Side-chain swaps in a nanobody directed at a MazG domain protein

The target was a protein containing a putative catalytic core domain of the NTP pyrophosphohydrolase MazG.

Target sequence: MDLKEIQERNYQATVKRGLITAATTFDDFIDKIKEETLELIYSAEIDIRSGDIKYMFDELELSDIIITCFNMAKYYDIDIQKALEEKTLINETR

Starting nanobody (VHH) sequence: DVQLQESGGGSVQAGGSLTLSCTASGLDIILLVMGWYRQAPGKERELIATIVVGGKASYKDSVQGRFIITRDNTGDNTKSTVTLQMNRLKPEDTAVYYCNTENMITRRQTWGQGTRVTVSS

Backbone model:
């Protein structure tokens, strides 16, 4: 399953749940991104039993941040694939 | 900047208990890994317990089951207090205990001044 299909399926599921509607605002998306970011921070763990410090976090919380951004892009008709490609080229020539 | 205030410690007979406390204040407190190192005379400083903002703790094997670290964060996230409950203390636990914070992103550390713990047989 490619990222375009992941975006579409998640967007439709979110709309079906009533969590994105015609009344959804820019601030609603910003608040959701903040919420998912806090969930990632709170998922952090550290393991010192082996004598080394090992940082861990819940990769599904990281995925939730990405999915929220994909939903926002779909809602605002942003071609996120094109935007990522353009940004990648910019970063590679810095 | 992170500022640390340590308290607790002292002397106790083997089998006794002591509590250490450390309050961190400043910016980005929710990003701090907090915990204790200890240094016994003639030995290297060793990390013995850590705790993250979510309350998940990790312990070195030598203190696992005897030491309990907990963390209490203020609702505005400007301060965190960690508490180390040290139970069933042994003479081998005699050391200076240092509160430490590490920012998970920048890896910048802040050290407390140290708290002496003496366990007599």
């Amino acid at each position: 399953m490619d990222l375009k299909e992941i975006q579409e399926r998640n967007y439709q599921a979110t709309v079906k749940r009533g969590l994105i509607t015609a009344a959804t605002t820019f601030d609603d998306f910003i608040d959701k991104i903040k919420e998912e970011t806090l969930e990632l921070i709170y998922s952090a763990e550290i393991d010192i039993r082996s004598g080394d410090i090992k940082y861990m976090f819940d990769e599904l919380e990281l995925s939730d941040i990405i999915i929220t951004c994909f939903n926002m892009a779909k809602y605002y008709d942003i071609d996120i694939q094109k935007a990522l490609e353009e940004k990648t080229l910019i970063n590679e020539t810095r | 900047d992170v500022q640390l205030q340590e308290s607790g410690g002292g002397s106790v007979q083997a089998g006794g208990s002591l509590t250490l406390s450390c309050t961190a204040s400043g910016l980005d407190i929710i990003l701090l890994v907090m915990g204790w190192y200890r240094q016994a005379p003639g030995k290297e400083r060793e990390l013995i317990a850590t705790i993250v903002v979510g309350g998940k703790a990790s312990y070195k094997d030598s203190v696992q089951g005897r030491f309990i670290i907990t963390r209490d964060n203020t609702g505005d996230n400007t301060k965190s207090t960690v508490t180390l409950q040290m139970n069933r203390l042994k003479p081998e636990d005699t050391a200076v205990y240092y509160c430490n914070t590490e920012n998970m992103i920048t890896r910048r550390q802040t050290w407390g001044q140290g708290t002496r713990v003496t366990v007599s047989s």

The site ran from a target helix bearing Leu38, Ile41 and Tyr42, through Ala44, into a strand spanning Glu45 to Asp47. It continued through a loop containing Ile48 and Ile53 to Tyr55 on another strand and Phe57 just beyond. Residues are numbered sequentially along each chain, without an antibody numbering scheme.

All structures and binding effects were computed rather than measured, and may be mistaken. Each variant was made from, and compared with, the current lead, which was initially the starting nanobody.

1. Gly54Arg, in CDR2, was predicted to impair binding. The glycine had only grazed target Tyr42, and the variant could not be placed reliably on the target. There may have been too little room for arginine, or the loop may have needed glycine's flexibility.

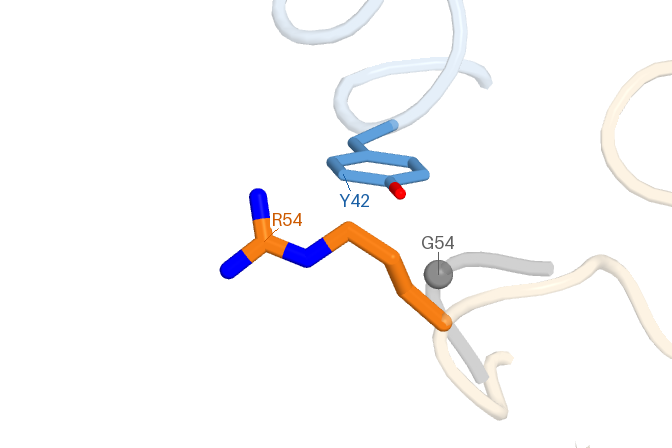
Gly54Arg is shown with target Tyr42, with the old side chain in gray, the new one in orange and the target in blue. Dashes in these pictures mark polar contacts in a single prediction; some don't hold up in repeat predictions, and the text doesn't count them.

2. Val53Tyr, also in CDR2, was inferior by the score. Valine had rested against target Tyr42, whereas the tyrosine variant yielded no dependable complex. The larger ring perhaps fitted poorly against the helix.

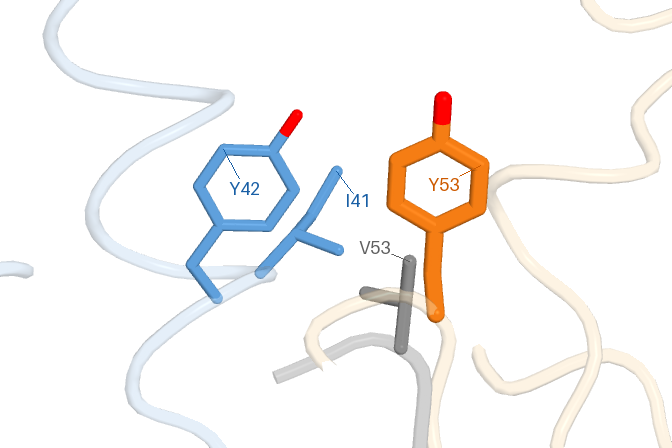
Val53Tyr is shown with target Ile41 and Tyr42.

3. The CDR3 swap Glu102Gly was expected to reduce affinity. It removed the carboxylate that had hydrogen-bonded to target Tyr55, and the binding mode became uncertain. Loss of that bond or a looser loop could have been responsible.

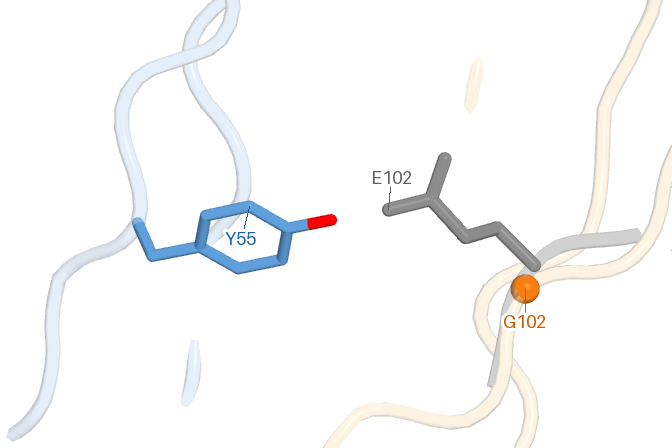
Glu102Gly appears with target Tyr55.

4. Together, Val33Leu in CDR1 and Ser58Asn in CDR2 were expected to hurt. Val33 had contacted target Ile46 and Tyr55, while Ser58 had hydrogen-bonded to the target backbone at Ile48. Either larger side chain might have caused crowding, but no reliable structure emerged and their effects could not be separated.

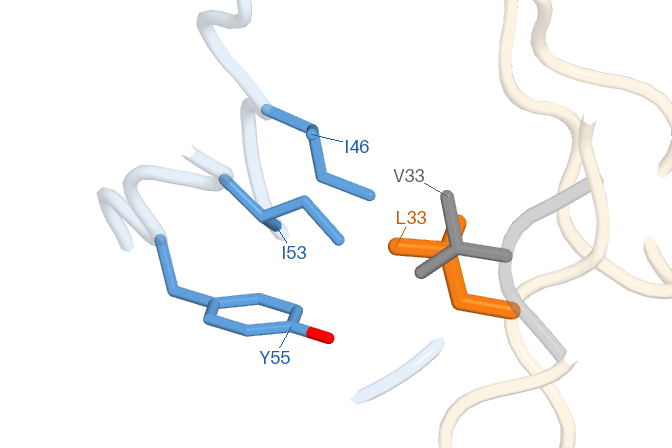
Val33Leu is drawn with target Ile46, Ile53 and Tyr55.

5. The CDR2 pair Thr50Lys and Lys56Ser was predicted to improve binding and became the current lead. Lys50 kept threonine's contact with target Ile48 and also reached Ile46, plausibly through its long aliphatic stem. Ser56 stayed against target Glu45, trading the salt bridge there for a hydrogen bond to the Ile46 backbone. Binder Ser58 gained packing against target Ile46 and Ile48, although binder Met104 left Ala44. Neither swap could be credited alone.

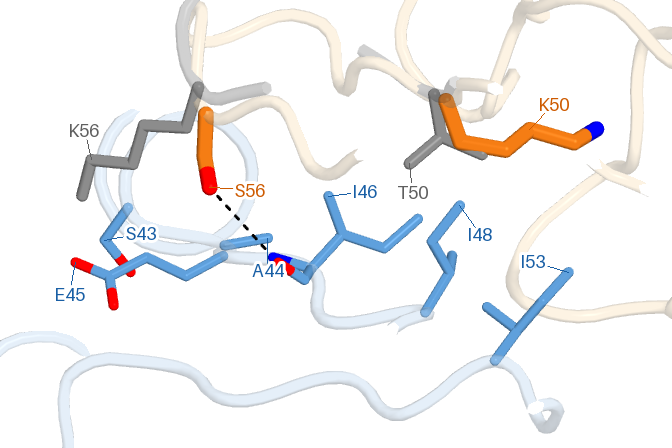
Thr50Lys and Lys56Ser appear with target Glu45, Ile46, Ile48 and their neighbors.

6. Glu102Leu, in CDR3, was predicted to be severely damaging. Leucine could not reproduce the hydrogen bond to target Tyr55, and no credible complex was obtained. Alongside the glycine result, this suggested that the position needed a polar group as well as bulk.

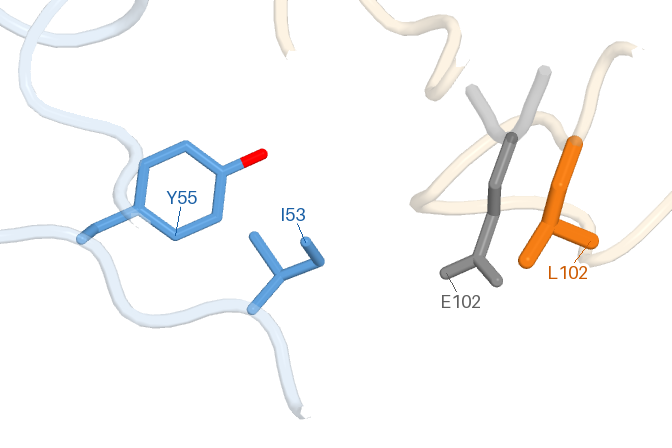
Glu102Leu is shown with target Ile53 and Tyr55.

7. Val52Leu, in CDR2, was expected to enhance affinity and was carried forward. Valine had packed only against target Ile46, whereas leucine also reached Ala44, Glu45 and Tyr55. One extra carbon apparently filled unused space while keeping the position hydrophobic.

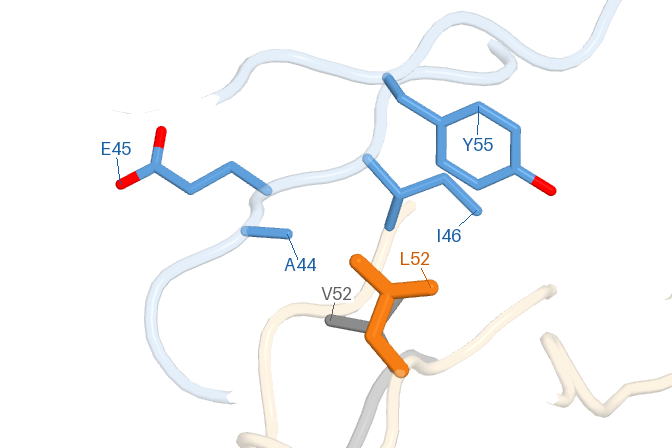
Val52Leu is drawn with target Ala44, Glu45, Ile46 and Tyr55.

8. The CDR1 swap Val33Ser was superior by the score and joined the current lead. Serine gave up valine's contact with target Ile46 but stayed against Tyr55 and added a hydrogen bond to it. Binder Ile30 and Met104 now met target Ile41, and binder Glu102 packed against Tyr55, although Lys50 lost target Ile53. A small hydroxyl side chain may have suited the tyrosine while letting neighboring residues settle closer.

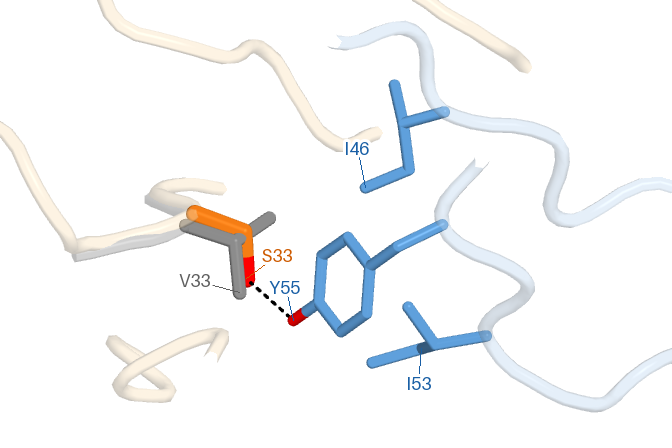
Val33Ser appears with target Ile46, Ile53 and Tyr55.

9. Arg107Gln, in CDR3, was predicted to be tolerated, without a gain, and was not retained. Arginine had lain against target Tyr55, while glutamine found no consistent partner, and binder Met104 lost target Ile41 and Ala44. These contacts seemed to contribute little.

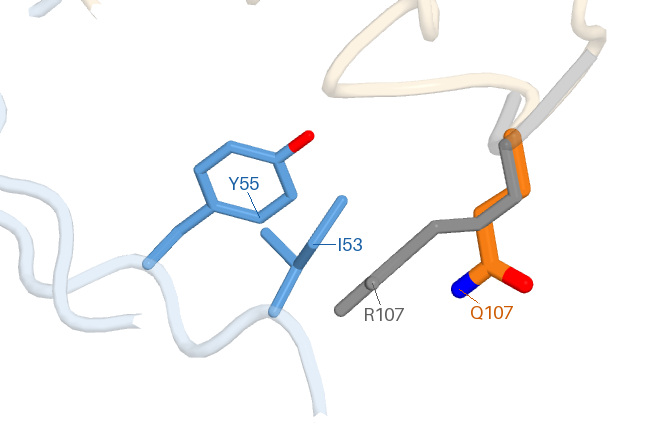
Arg107Gln is shown with target Ile53 and Tyr55.

10. At the same position, Arg107Leu was about equal by the score, leaving the current lead in place. Leucine merely brushed target Tyr55, supporting the inference that neither arginine's charge nor its packing was essential.

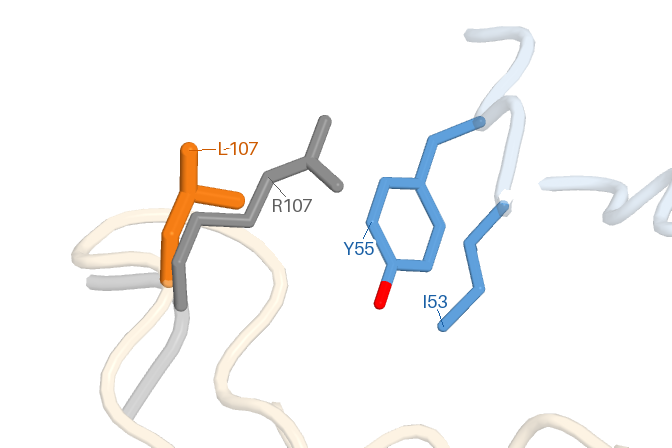
Arg107Leu is drawn with target Ile53 and Tyr55.

11. Ser56Val, in CDR2, was expected to reduce affinity sharply. Valine still touched target Glu45, but the hydrogen bond to the Ile46 backbone disappeared, as did binder Met104's contact with target Ile41. A branched, nonpolar side chain was probably ill suited to the strand's polar backbone.

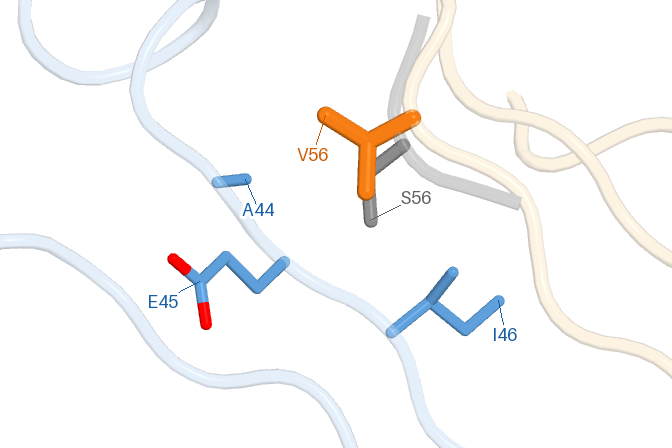
Ser56Val appears with target Ala44, Glu45 and Ile46.

12. The CDR2 swap Tyr59Lys was predicted to be neutral and was not adopted. Both residues made only glancing contact with target Ile48 and Arg49, consistent with a peripheral position that accepted quite different chemistry.

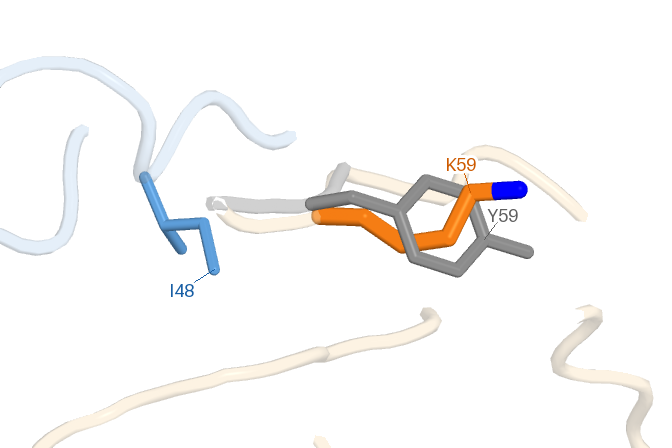
Tyr59Lys is shown with target Ile48.

13. Combining Gly54Asn and Ser58Thr in CDR2 was predicted to impair binding greatly. Gly54 had skimmed target Tyr42, while Ser58 had fitted against target Ile46, Asp47 and Ile48, bonding to the backbone of the last. The variant's placement was unresolved. Threonine's added methyl group might have crowded the strand, but losing the glycine was also a plausible cause.

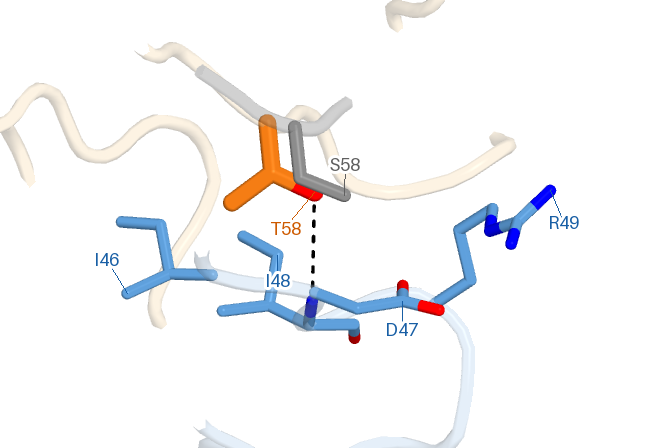
Ser58Thr is drawn with target Ile46, Asp47, Ile48 and Arg49.

14. Ser33Asn, in CDR1, was far inferior by the score. Asparagine lost serine's hydrogen bond to target Tyr55 and scarcely met that residue. Binder Ile30 and Leu31 parted from target Ile41, and Lys50 from Ile48, although binder Asp61 gained target Arg49. Polarity alone appeared insufficient, with the larger amide perhaps displacing CDR1.

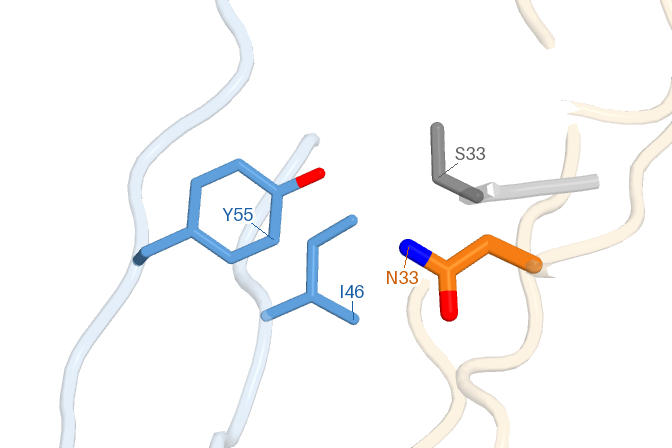
Ser33Asn appears with target Ile46 and Tyr55.

15. Together, Ser56Asn in CDR2 and Glu102Gln in CDR3 were expected neither to help nor to hurt, and were not kept. Asn56 preserved the contact with target Glu45 and the bond to the Ile46 backbone, while Gln102 maintained both packing and hydrogen bonding with target Tyr55. Hydrogen bonding therefore seemed more important than exact identity, or than a charge at position 102.

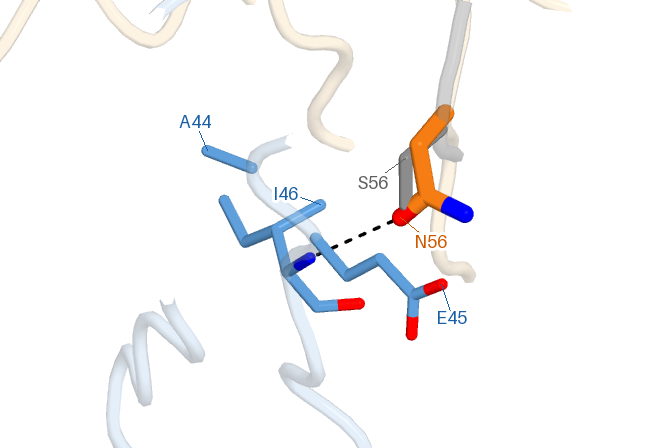
Ser56Asn is shown with target Ala44, Glu45 and Ile46.

16. Leu31Ile in CDR1, paired with Tyr59Asn in CDR2, was predicted to be highly damaging. Leucine had packed against target Ile41, but isoleucine only grazed it and Leu38, and position 59 remained peripheral. Binder Ile30 also lost Ile41, and Ser33 lost its packing and bond with target Tyr55. New contacts from binder Lys50, Lys60 and Asp61 to target Ile53, Gly51 and Arg49, respectively, did not compensate. The pattern suggested a disturbed CDR1, although neither swap was tested alone.

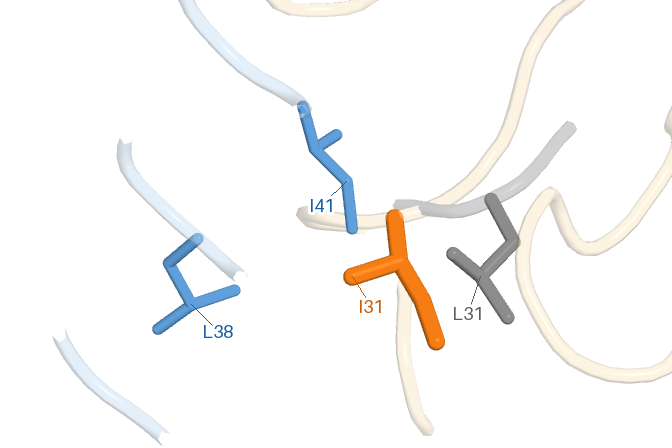
Leu31Ile is drawn with target Leu38 and Ile41.

17. The CDR3 swap Glu102Tyr was expected to hurt substantially. Glutamate's packing and bond with target Tyr55 gave way to no persistent contact. Binder Ser33 also lost its bond to Tyr55, and binder Ile30 and Leu31 left target Ile41. Despite its hydroxyl, tyrosine was probably too bulky to preserve this arrangement.

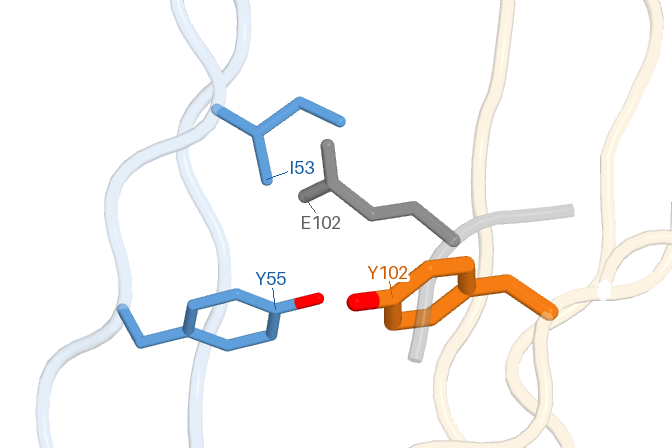
Glu102Tyr appears with target Ile53 and Tyr55.

18. The CDR2 pair Leu52Tyr and Ser58Tyr was markedly inferior by the score. Both original residues had fitted against the target strand around Ile46, with Ser58 bonded to the Ile48 backbone, and the variant produced no trustworthy complex. Overfilling at either position was a reasonable but unconfirmed explanation.

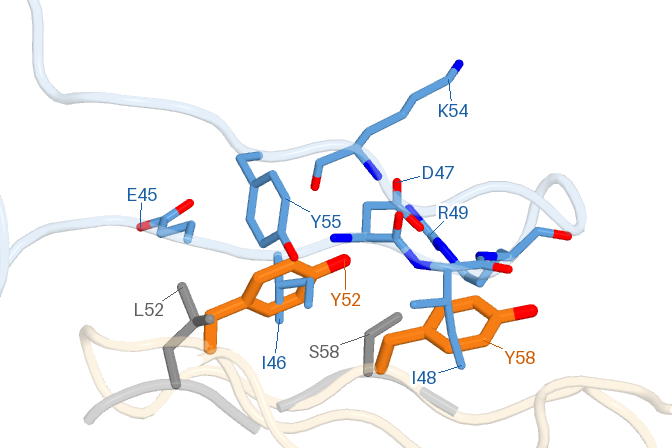
Leu52Tyr and Ser58Tyr are overlaid on the earlier design's pose, with target Glu45 to Arg49, Lys54 and Tyr55.

The best design overall was variant 8, which carried Val33Ser, Thr50Lys, Val52Leu and Lys56Ser. It was far superior to the starting nanobody by the score, and its interface was predicted with confidence.

Final sequence: DVQLQESGGGSVQAGGSLTLSCTASGLDIILLSMGWYRQAPGKERELIAKILVGGSASYKDSVQGRFIITRDNTGDNTKSTVTLQMNRLKPEDTAVYYCNTENMITRRQTWGQGTRVTVSS

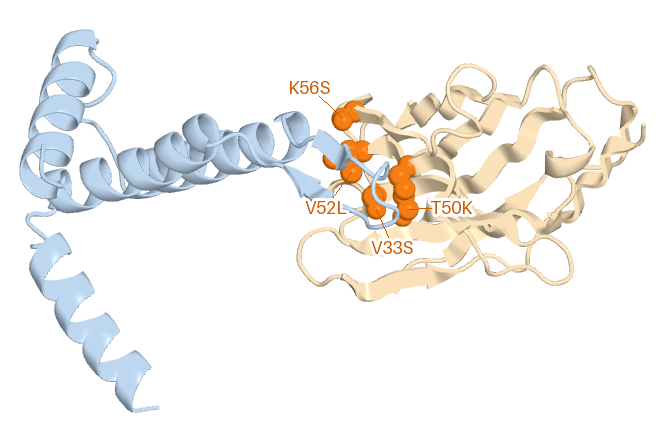
The final complex is shown with the target in pale blue, the binder in pale orange and the changed side chains as orange spheres.

For this target, the predictions favored hydrophobic packing combined with closely fitted hydrogen bonds. Target Tyr55 was best served by a small serine at binder position 33 and by glutamate, or apparently glutamine, at 102. The target backbone at Ile46 and Ile48 suited compact polar partners: serine or asparagine at binder position 56, and serine at 58, although replacements at 58 were only tested in pairs. Around these bonds, binder Leu52, Lys50 and framework Leu47 covered target Ile46, Ile48 and Ile53, while binder Ile30, Leu31 and Val53 offered aliphatic surfaces to the helix. Binder Met104 added packing from target Ile41 across to Phe57.

Binder positions 59 and 107 accepted the single swaps tried, without predicted gain. Elsewhere in the binder, the predictions argued against asparagine at 33, tyrosine at 53, arginine at 54, valine at 56, and glycine, leucine or tyrosine at 102. In general, they favored modest added reach over the target's hydrophobic side chains, provided the neighboring hydrogen bonds were preserved.